# Substitutions in a nanobody against a Sphingomonadales anti-anti-sigma factor

The target, an anti-anti-sigma regulatory factor from Sphingomonadales (possibly one domain of it): MDMIILPPVIDRTTASALLSQLDQAISGKNDVVVEGRDVTRIGQAGLQLLLSAQLTAASRGVAMTVHASHAMQAAADLTGLTQTFSWVGDSHDQ

The starting nanobody: QWQLVESGGGLVQAGGSLRLSCTASGFTLKNYSNGWYRQTAGNEREWVAFILQAGPTLYADSVKGRFTISRDNAKNTVYLQMNSLKPEDTAVYYCATLDDSTPEFLSWGQGTPVTVSS

The site combines target helices with the loops around Arg12 and Arg41. Initially, the nanobody engages it through CDR3. Binder Leu98 rests on target Gln44, Asp100 forms a salt bridge with Arg12, and Ser101 makes a backbone hydrogen bond to Arg41. Binder Pro103 lies against target Ala75 and Leu78, and Phe105 against Thr79. Numbering is sequential along each chain.

All structures and binding outcomes here are computed predictions, not measurements. Each mutant is compared with the parent sequence, meaning the best design so far.

## F50Y

F50Y is predicted to impair binding. Binder Phe50, in CDR2, only grazes target Gln48, and the tyrosine version has no reliable pose. The added hydroxyl may be costly to bury, but so faint a contact does not explain the result.

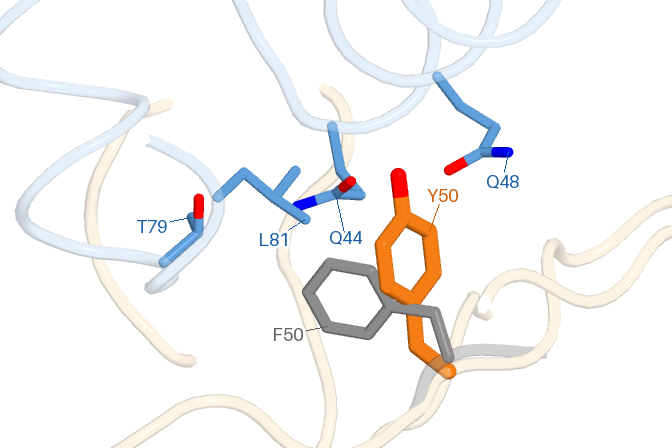
F50Y overlaid on the parent pose, with the old side chain gray, the new one orange, and target Gln44, Gln48, Thr79 and Leu81 blue. Throughout, dashed lines are the polar contacts of just the one model drawn; some don't hold up in repeat predictions, and the text doesn't count them.

## L52F + P103V

Computed binding goes down sharply with L52F + P103V. Binder Leu52 in CDR2 has no consistent partner, whereas Pro103 touches target Ala75 and Leu78. The mutant cannot be placed confidently. Losing proline's backbone constraint could loosen CDR3, though the larger phenylalanine may also contribute.

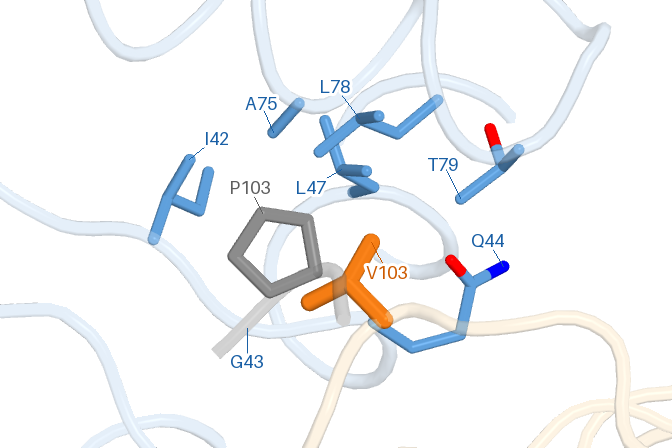
P103V near target Gln44, Ala75, Leu78 and Thr79.

## P103T + F105L

P103T + F105L is predicted to be strongly deleterious. It replaces both binder residues covering target Ala75, Leu78 and Thr79, and no dependable pose emerges. A polar threonine and a smaller leucine may cover this largely nonpolar patch poorly.

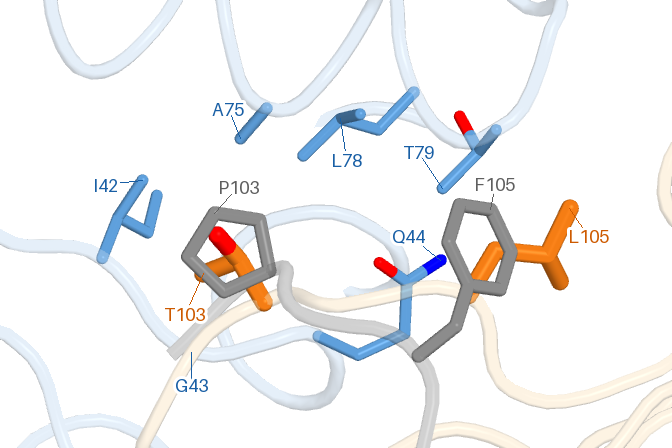
P103T and F105L beside target Gln44, Ala75, Leu78 and Thr79.

## F50Y + L52Y

Together, F50Y + L52Y are predicted to impair binding severely. Beyond Phe50 brushing target Gln48, neither original binder residue has a steady contact, and the mutant's placement is uncertain. The drop exceeds that of F50Y alone, suggesting an extra cost for Tyr52 that the contacts leave unexplained.

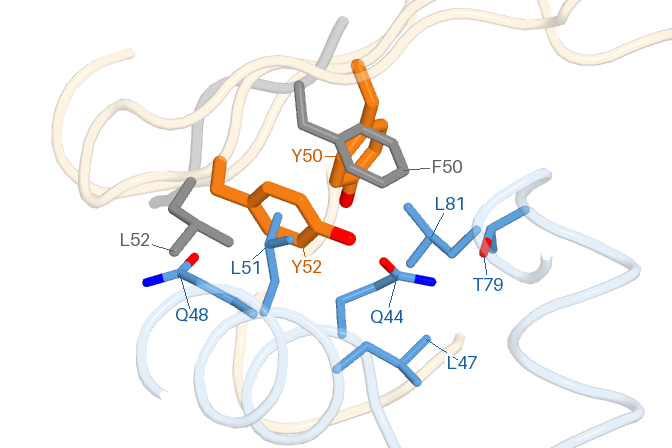
F50Y and L52Y with target Gln44, Leu47, Gln48 and Leu51.

## P103T

On its own, P103T is predicted to be damaging. Proline's fit against target Ala75 and Leu78 gives way to an unresolved pose, consistent with the ring supplying both packing and loop shape. The loss is smaller than with P103T + F105L, so Leu105 appears to add a cost in that setting.

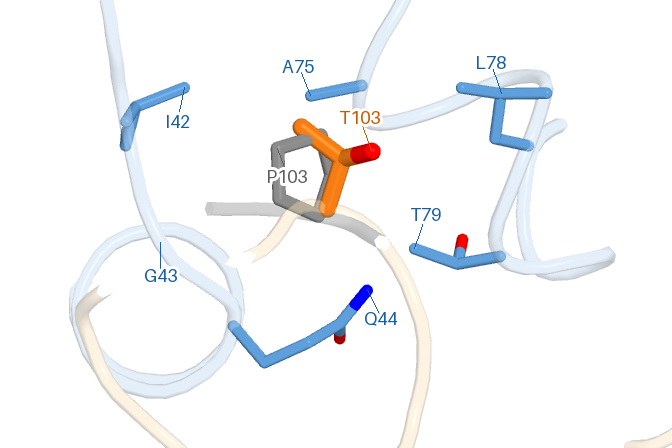
P103T alongside target Ala75, Leu78 and Thr79.

## P56D + F105L

P56D + F105L is predicted to improve binding and becomes the parent sequence. In CDR2, Pro56 has no steady contact, while Asp56 hydrogen-bonds to target Ser16 and leans on Leu19. Binder position 105 switches from target Thr79 to Gln44.

Binder Leu52 also gains packing against target Ala15 and Leu19, although framework Lys64 approaches the like-charged target Arg60. A carboxylate suits a serine hydroxyl and may help anchor CDR2, but neither substitution is tested alone.

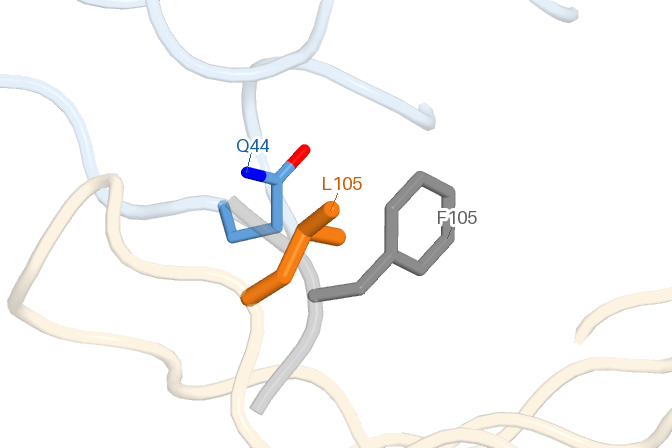
F105L beside target Gln44, with the old binder overlaid on the new pose.

## P103V + L105E

With P103V + L105E, computed binding falls steeply. In the parent, Pro103 contacts target Ala75 and Leu78 and makes a backbone hydrogen bond to Gln44, which Leu105 also touches. The mutant has no trustworthy pose. A looser loop, a charge at a packing position, or both could be responsible.

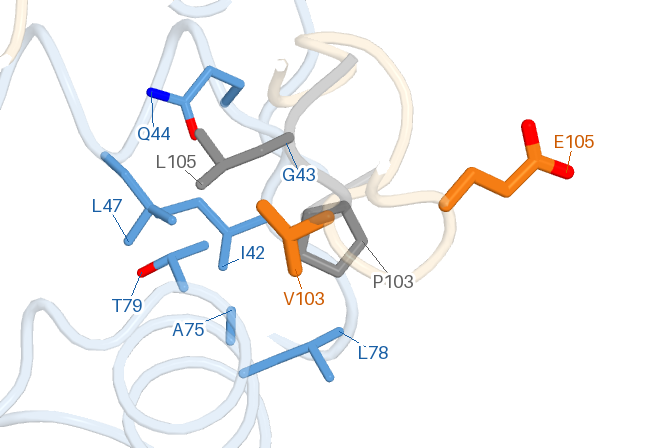
P103V and L105E near target Gln44, Ala75 and Leu78.

## F50R + P103L

F50R + P103L is predicted to be highly damaging. Binder Phe50 now rests against target Gln48, so this pair removes an aromatic contact along with the proline at target Ala75 and Leu78. The new contacts are uncertain, but arginine's charge may be hard to accommodate, and leucine cannot constrain the backbone as proline does.

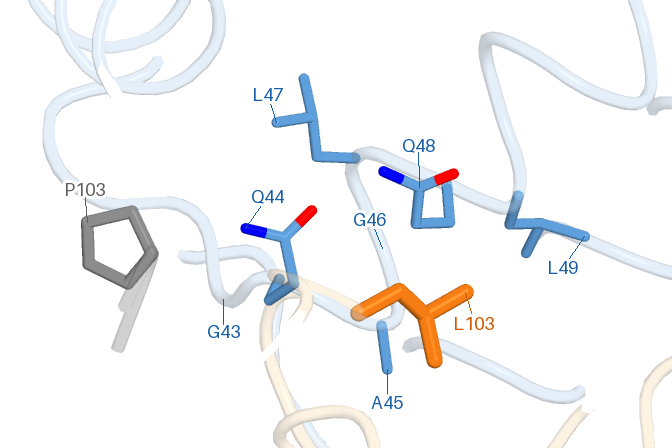
P103L overlaid on the parent pose near target Gln44, Leu47 and Gln48.

## F50L + P103V

Computed binding goes far down for F50L + P103V. The same contacts with target Gln48, Ala75 and Leu78 are at stake, and no convincing complex results. Both replacements are nonpolar, which suggests that hydrophobicity alone is insufficient at one or both positions.

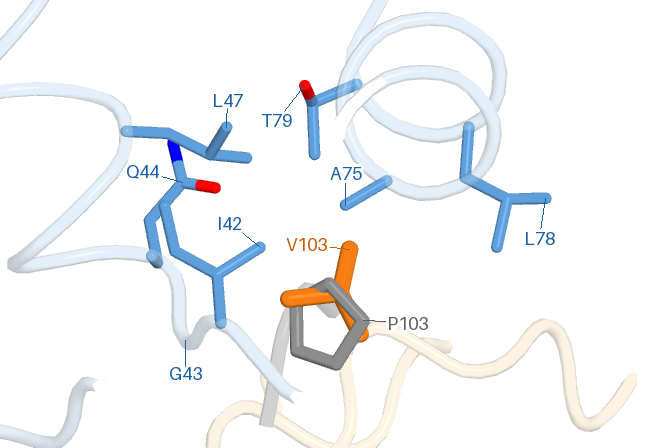
P103V with target Gln44, Leu47, Ala75 and Leu78.

## Q53R + D56T

The CDR2 pair Q53R + D56T is predicted to impair binding greatly. In the parent, Gln53 lies along target Arg12 and hydrogen-bonds to it, while Asp56 bonds to Ser16. The mutant's pose is unresolved. Arg53 could repel target Arg12, and threonine may not reproduce aspartate's hydrogen bond.

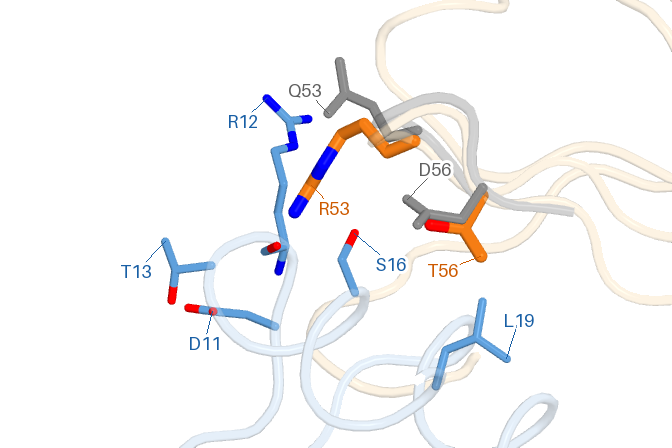
Q53R and D56T overlaid on the parent pose near target Arg12, Ser16 and Leu19.

## A54S + L58M

Computed binding goes up with A54S + L58M, and both CDR2 substitutions are carried forward. Ala54 only brushes target Ser16, whereas Ser54 hydrogen-bonds to it. Position 58 moves from target Leu19 and Leu49 to Ser52 and Ala53, and framework Tyr37 and Trp47 settle against target Gln48.

In exchange, binder Asp56 loses target Leu19, and Pro103 loses Leu78 and its bond to Gln44. The added hydroxyl and flexible methionine plausibly seat this face better, though their shares cannot be separated.

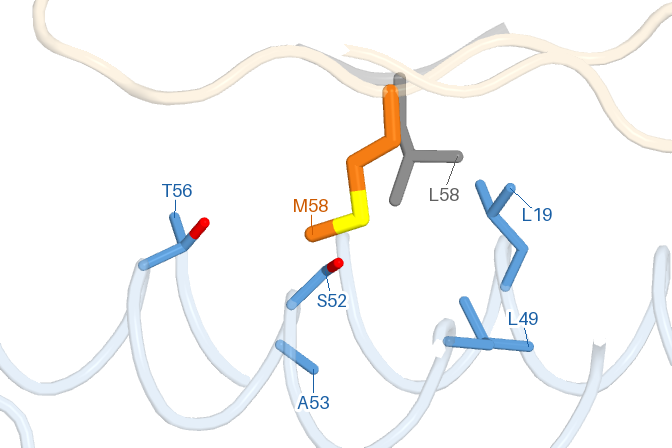
L58M among target Leu19, Leu49, Ser52, Ala53 and Thr56.

## D99W

D99W is predicted to be severely deleterious. Binder Asp99 in CDR3 makes backbone-to-backbone hydrogen bonds with target Gln44 and Ala45, while the tryptophan mutant cannot be positioned reliably. Such bonds need a close approach and precise geometry, which a bulky indole could disrupt.

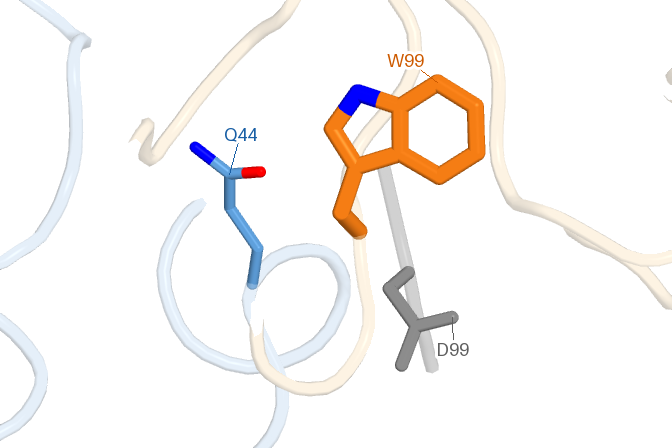
D99W overlaid on the parent pose beside target Gln44.

## F50E + M58Y

A large drop in computed binding follows F50E + M58Y. By now, binder Phe50 sits among target Leu19, Gln48, Leu49 and Ser52, with Met58 against Ser52 and Ala53. No clear pose remains. Burying glutamate beside leucines is probably costly, and tyrosine may be too bulky to replace methionine.

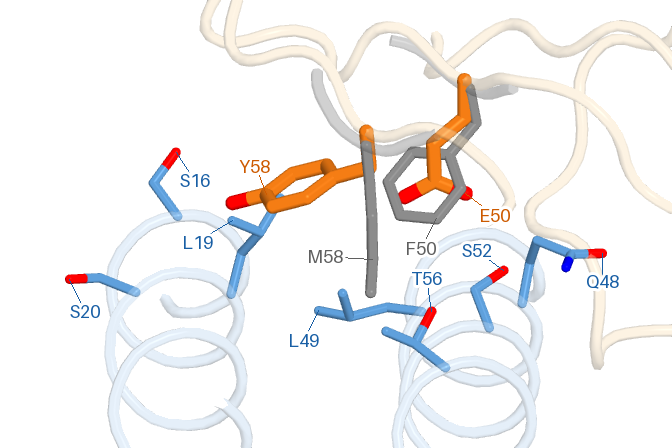
F50E and M58Y overlaid on the parent pose near target Leu19, Gln48, Leu49 and Ser52.

## Q53S + P103V

Q53S + P103V is predicted to be very damaging. Binder Gln53 has only a glancing contact with target Arg12 in this parent, and Pro103 rests on Ala75. The mutant's placement is uncertain. Losing proline is a plausible cause, given P103T, but the shorter Ser53 could matter too.

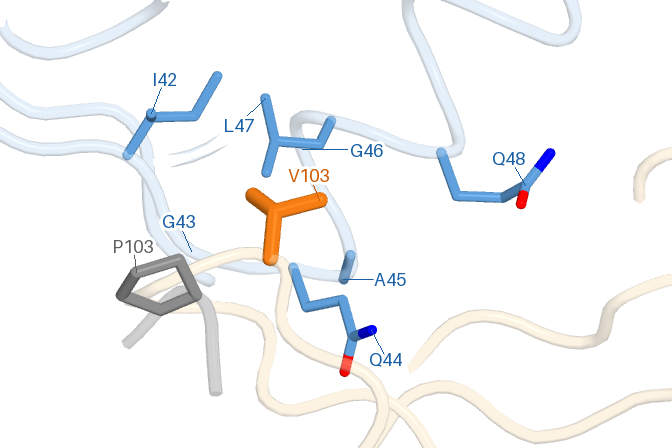
P103V overlaid on the parent pose near target Gly43, Gln44 and Leu47.

## S101A + L105I

Computed binding goes down with S101A + L105I. Binder Ala101 keeps the backbone hydrogen bond to target Arg41, and Ile105 still touches Gln44, so the contacts offer no explanation. The missing hydroxyl or isoleucine's branching near the backbone might alter CDR3's preferred shape.

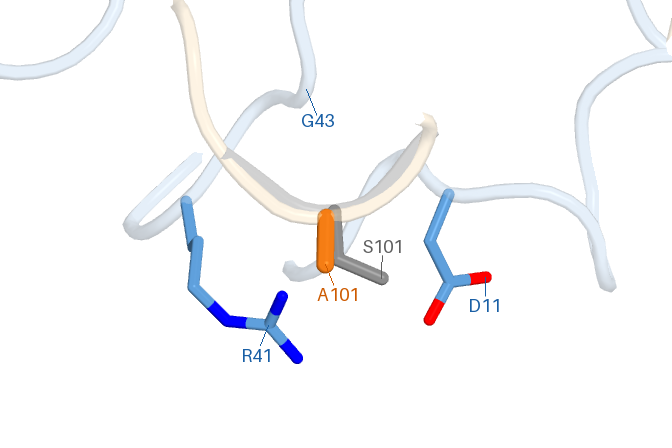
S101A near target Asp11, Arg41 and Gly43.

## S33M

S33M is predicted to be beneficial and joins the parent sequence. In CDR1, Ser33 scarcely reaches target Ala45, whereas methionine lies against both Ala45 and Gln48. The longer, flexible side chain probably fills space that serine leaves empty.

Other contacts adjust. Binder Met58 trades target Ala53 for Leu19 and Thr56, and Asp100 gains Asp11. Binder Phe50 loses target Gln48, and Ser101 loses its bond to Arg41.

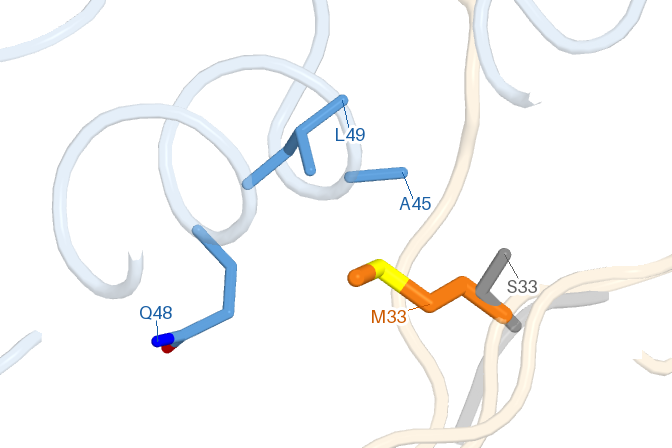
S33M beside target Ala45, Gln48 and Leu49.

## L52Y + Y59F

L52Y + Y59F is predicted to impair binding heavily. Binder Leu52 fits against target Ala15 and Leu19, while Tyr59 just skims Thr56. The mutant lacks a credible pose. Tyr52 may crowd that small nonpolar patch, although removing the hydroxyl at position 59 is not tested separately.

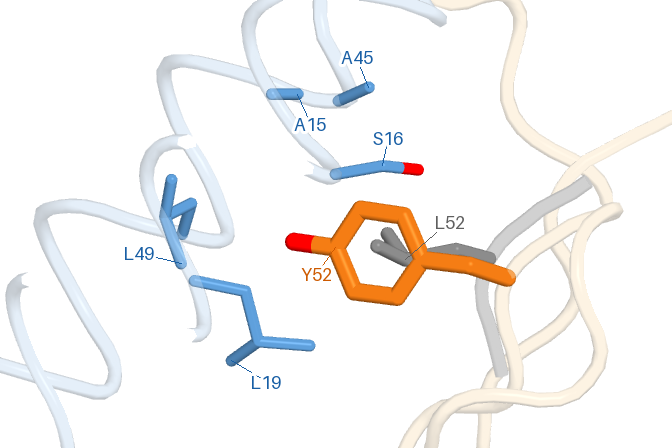
L52Y near target Ala15, Ser16 and Leu19.

## M33F + M58F

For M33F + M58F, computed binding drops sharply. Binder Met33 contacts target Ala45 and Gln48, and Met58 spans Leu19, Ser52 and Thr56. With two phenylalanines the pose is unresolved, perhaps because rigid rings cannot follow the helical surface as methionines do.

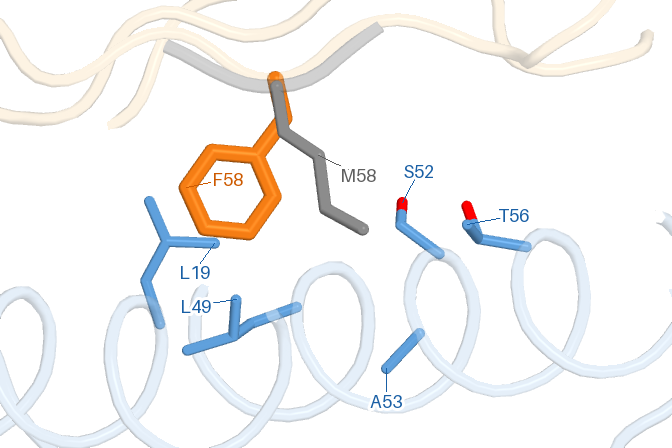
M58F overlaid on the parent pose near target Leu19, Ser52 and Thr56.

## M58T

M58T is predicted to be strongly deleterious. The nanobody adopts a different pose, with Thr58 against target Leu51 and Leu55 in place of methionine's contacts with Leu19, Ser52 and Thr56. Threonine is probably too short to span the original patch.

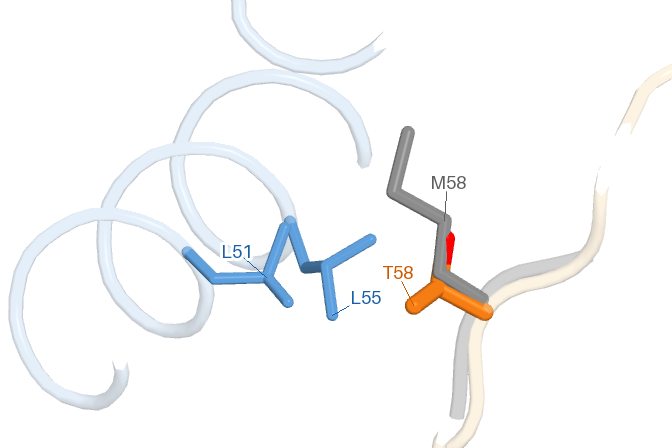
M58T beside target Leu51 and Leu55, with the old binder overlaid on the new pose.

## S33M + A54S + P56D + L58M + F105L

The best design carries these five substitutions, and its predicted binding is far better than the start's, with a confidently modeled interface.

Its sequence: QWQLVESGGGLVQAGGSLRLSCTASGFTLKNYMNGWYRQTAGNEREWVAFILQSGDTMYADSVKGRFTISRDNAKNTVYLQMNSLKPEDTAVYYCATLDDSTPELLSWGQGTPVTVSS

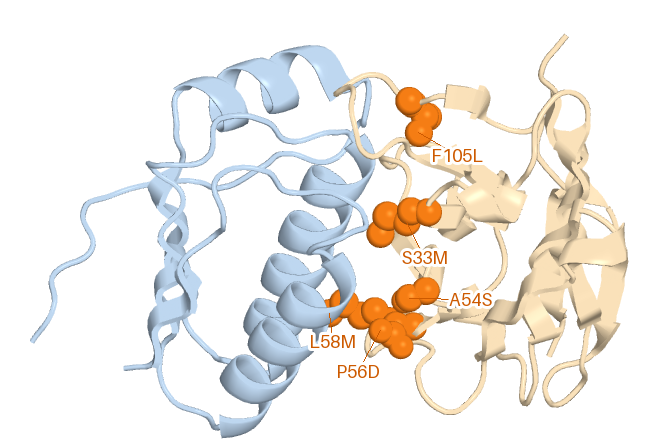
The whole final complex, with the target pale blue, the binder pale orange, and side chains that differ from the start as orange spheres.

The predictions favor a binder that keeps its CDR3 contacts while covering the neighboring helices. In CDR3, that means the backbone bonds of Asp99, Asp100 and Thr102 to target Gly43 through Ala45, an acidic residue at 100 for target Arg12, and Pro103 against target Ala75 and Leu78. Binder leucines 98 and 105 pack against target Gln44.

Along the helices, the favored binder has flexible, nonpolar methionines at 33 and 58, with Phe50 and Leu52 around target Leu19. Small hydrogen-bonding side chains, Ser54 and Asp56, suit target Ser16. The framework contributes too, with Tyr37 and Trp47 at target Gln48 and Asp61 forming a salt bridge with target Arg60.

The clearest things to avoid, each predicted to be damaging alone, are tyrosine at binder position 50, threonine at 58 or 103, and tryptophan at 99. With less certainty, paired substitutions also argue against other replacements of Pro103, charge at 50 or 105, arginine at 53, and aromatic rings at 33, 52 or 58.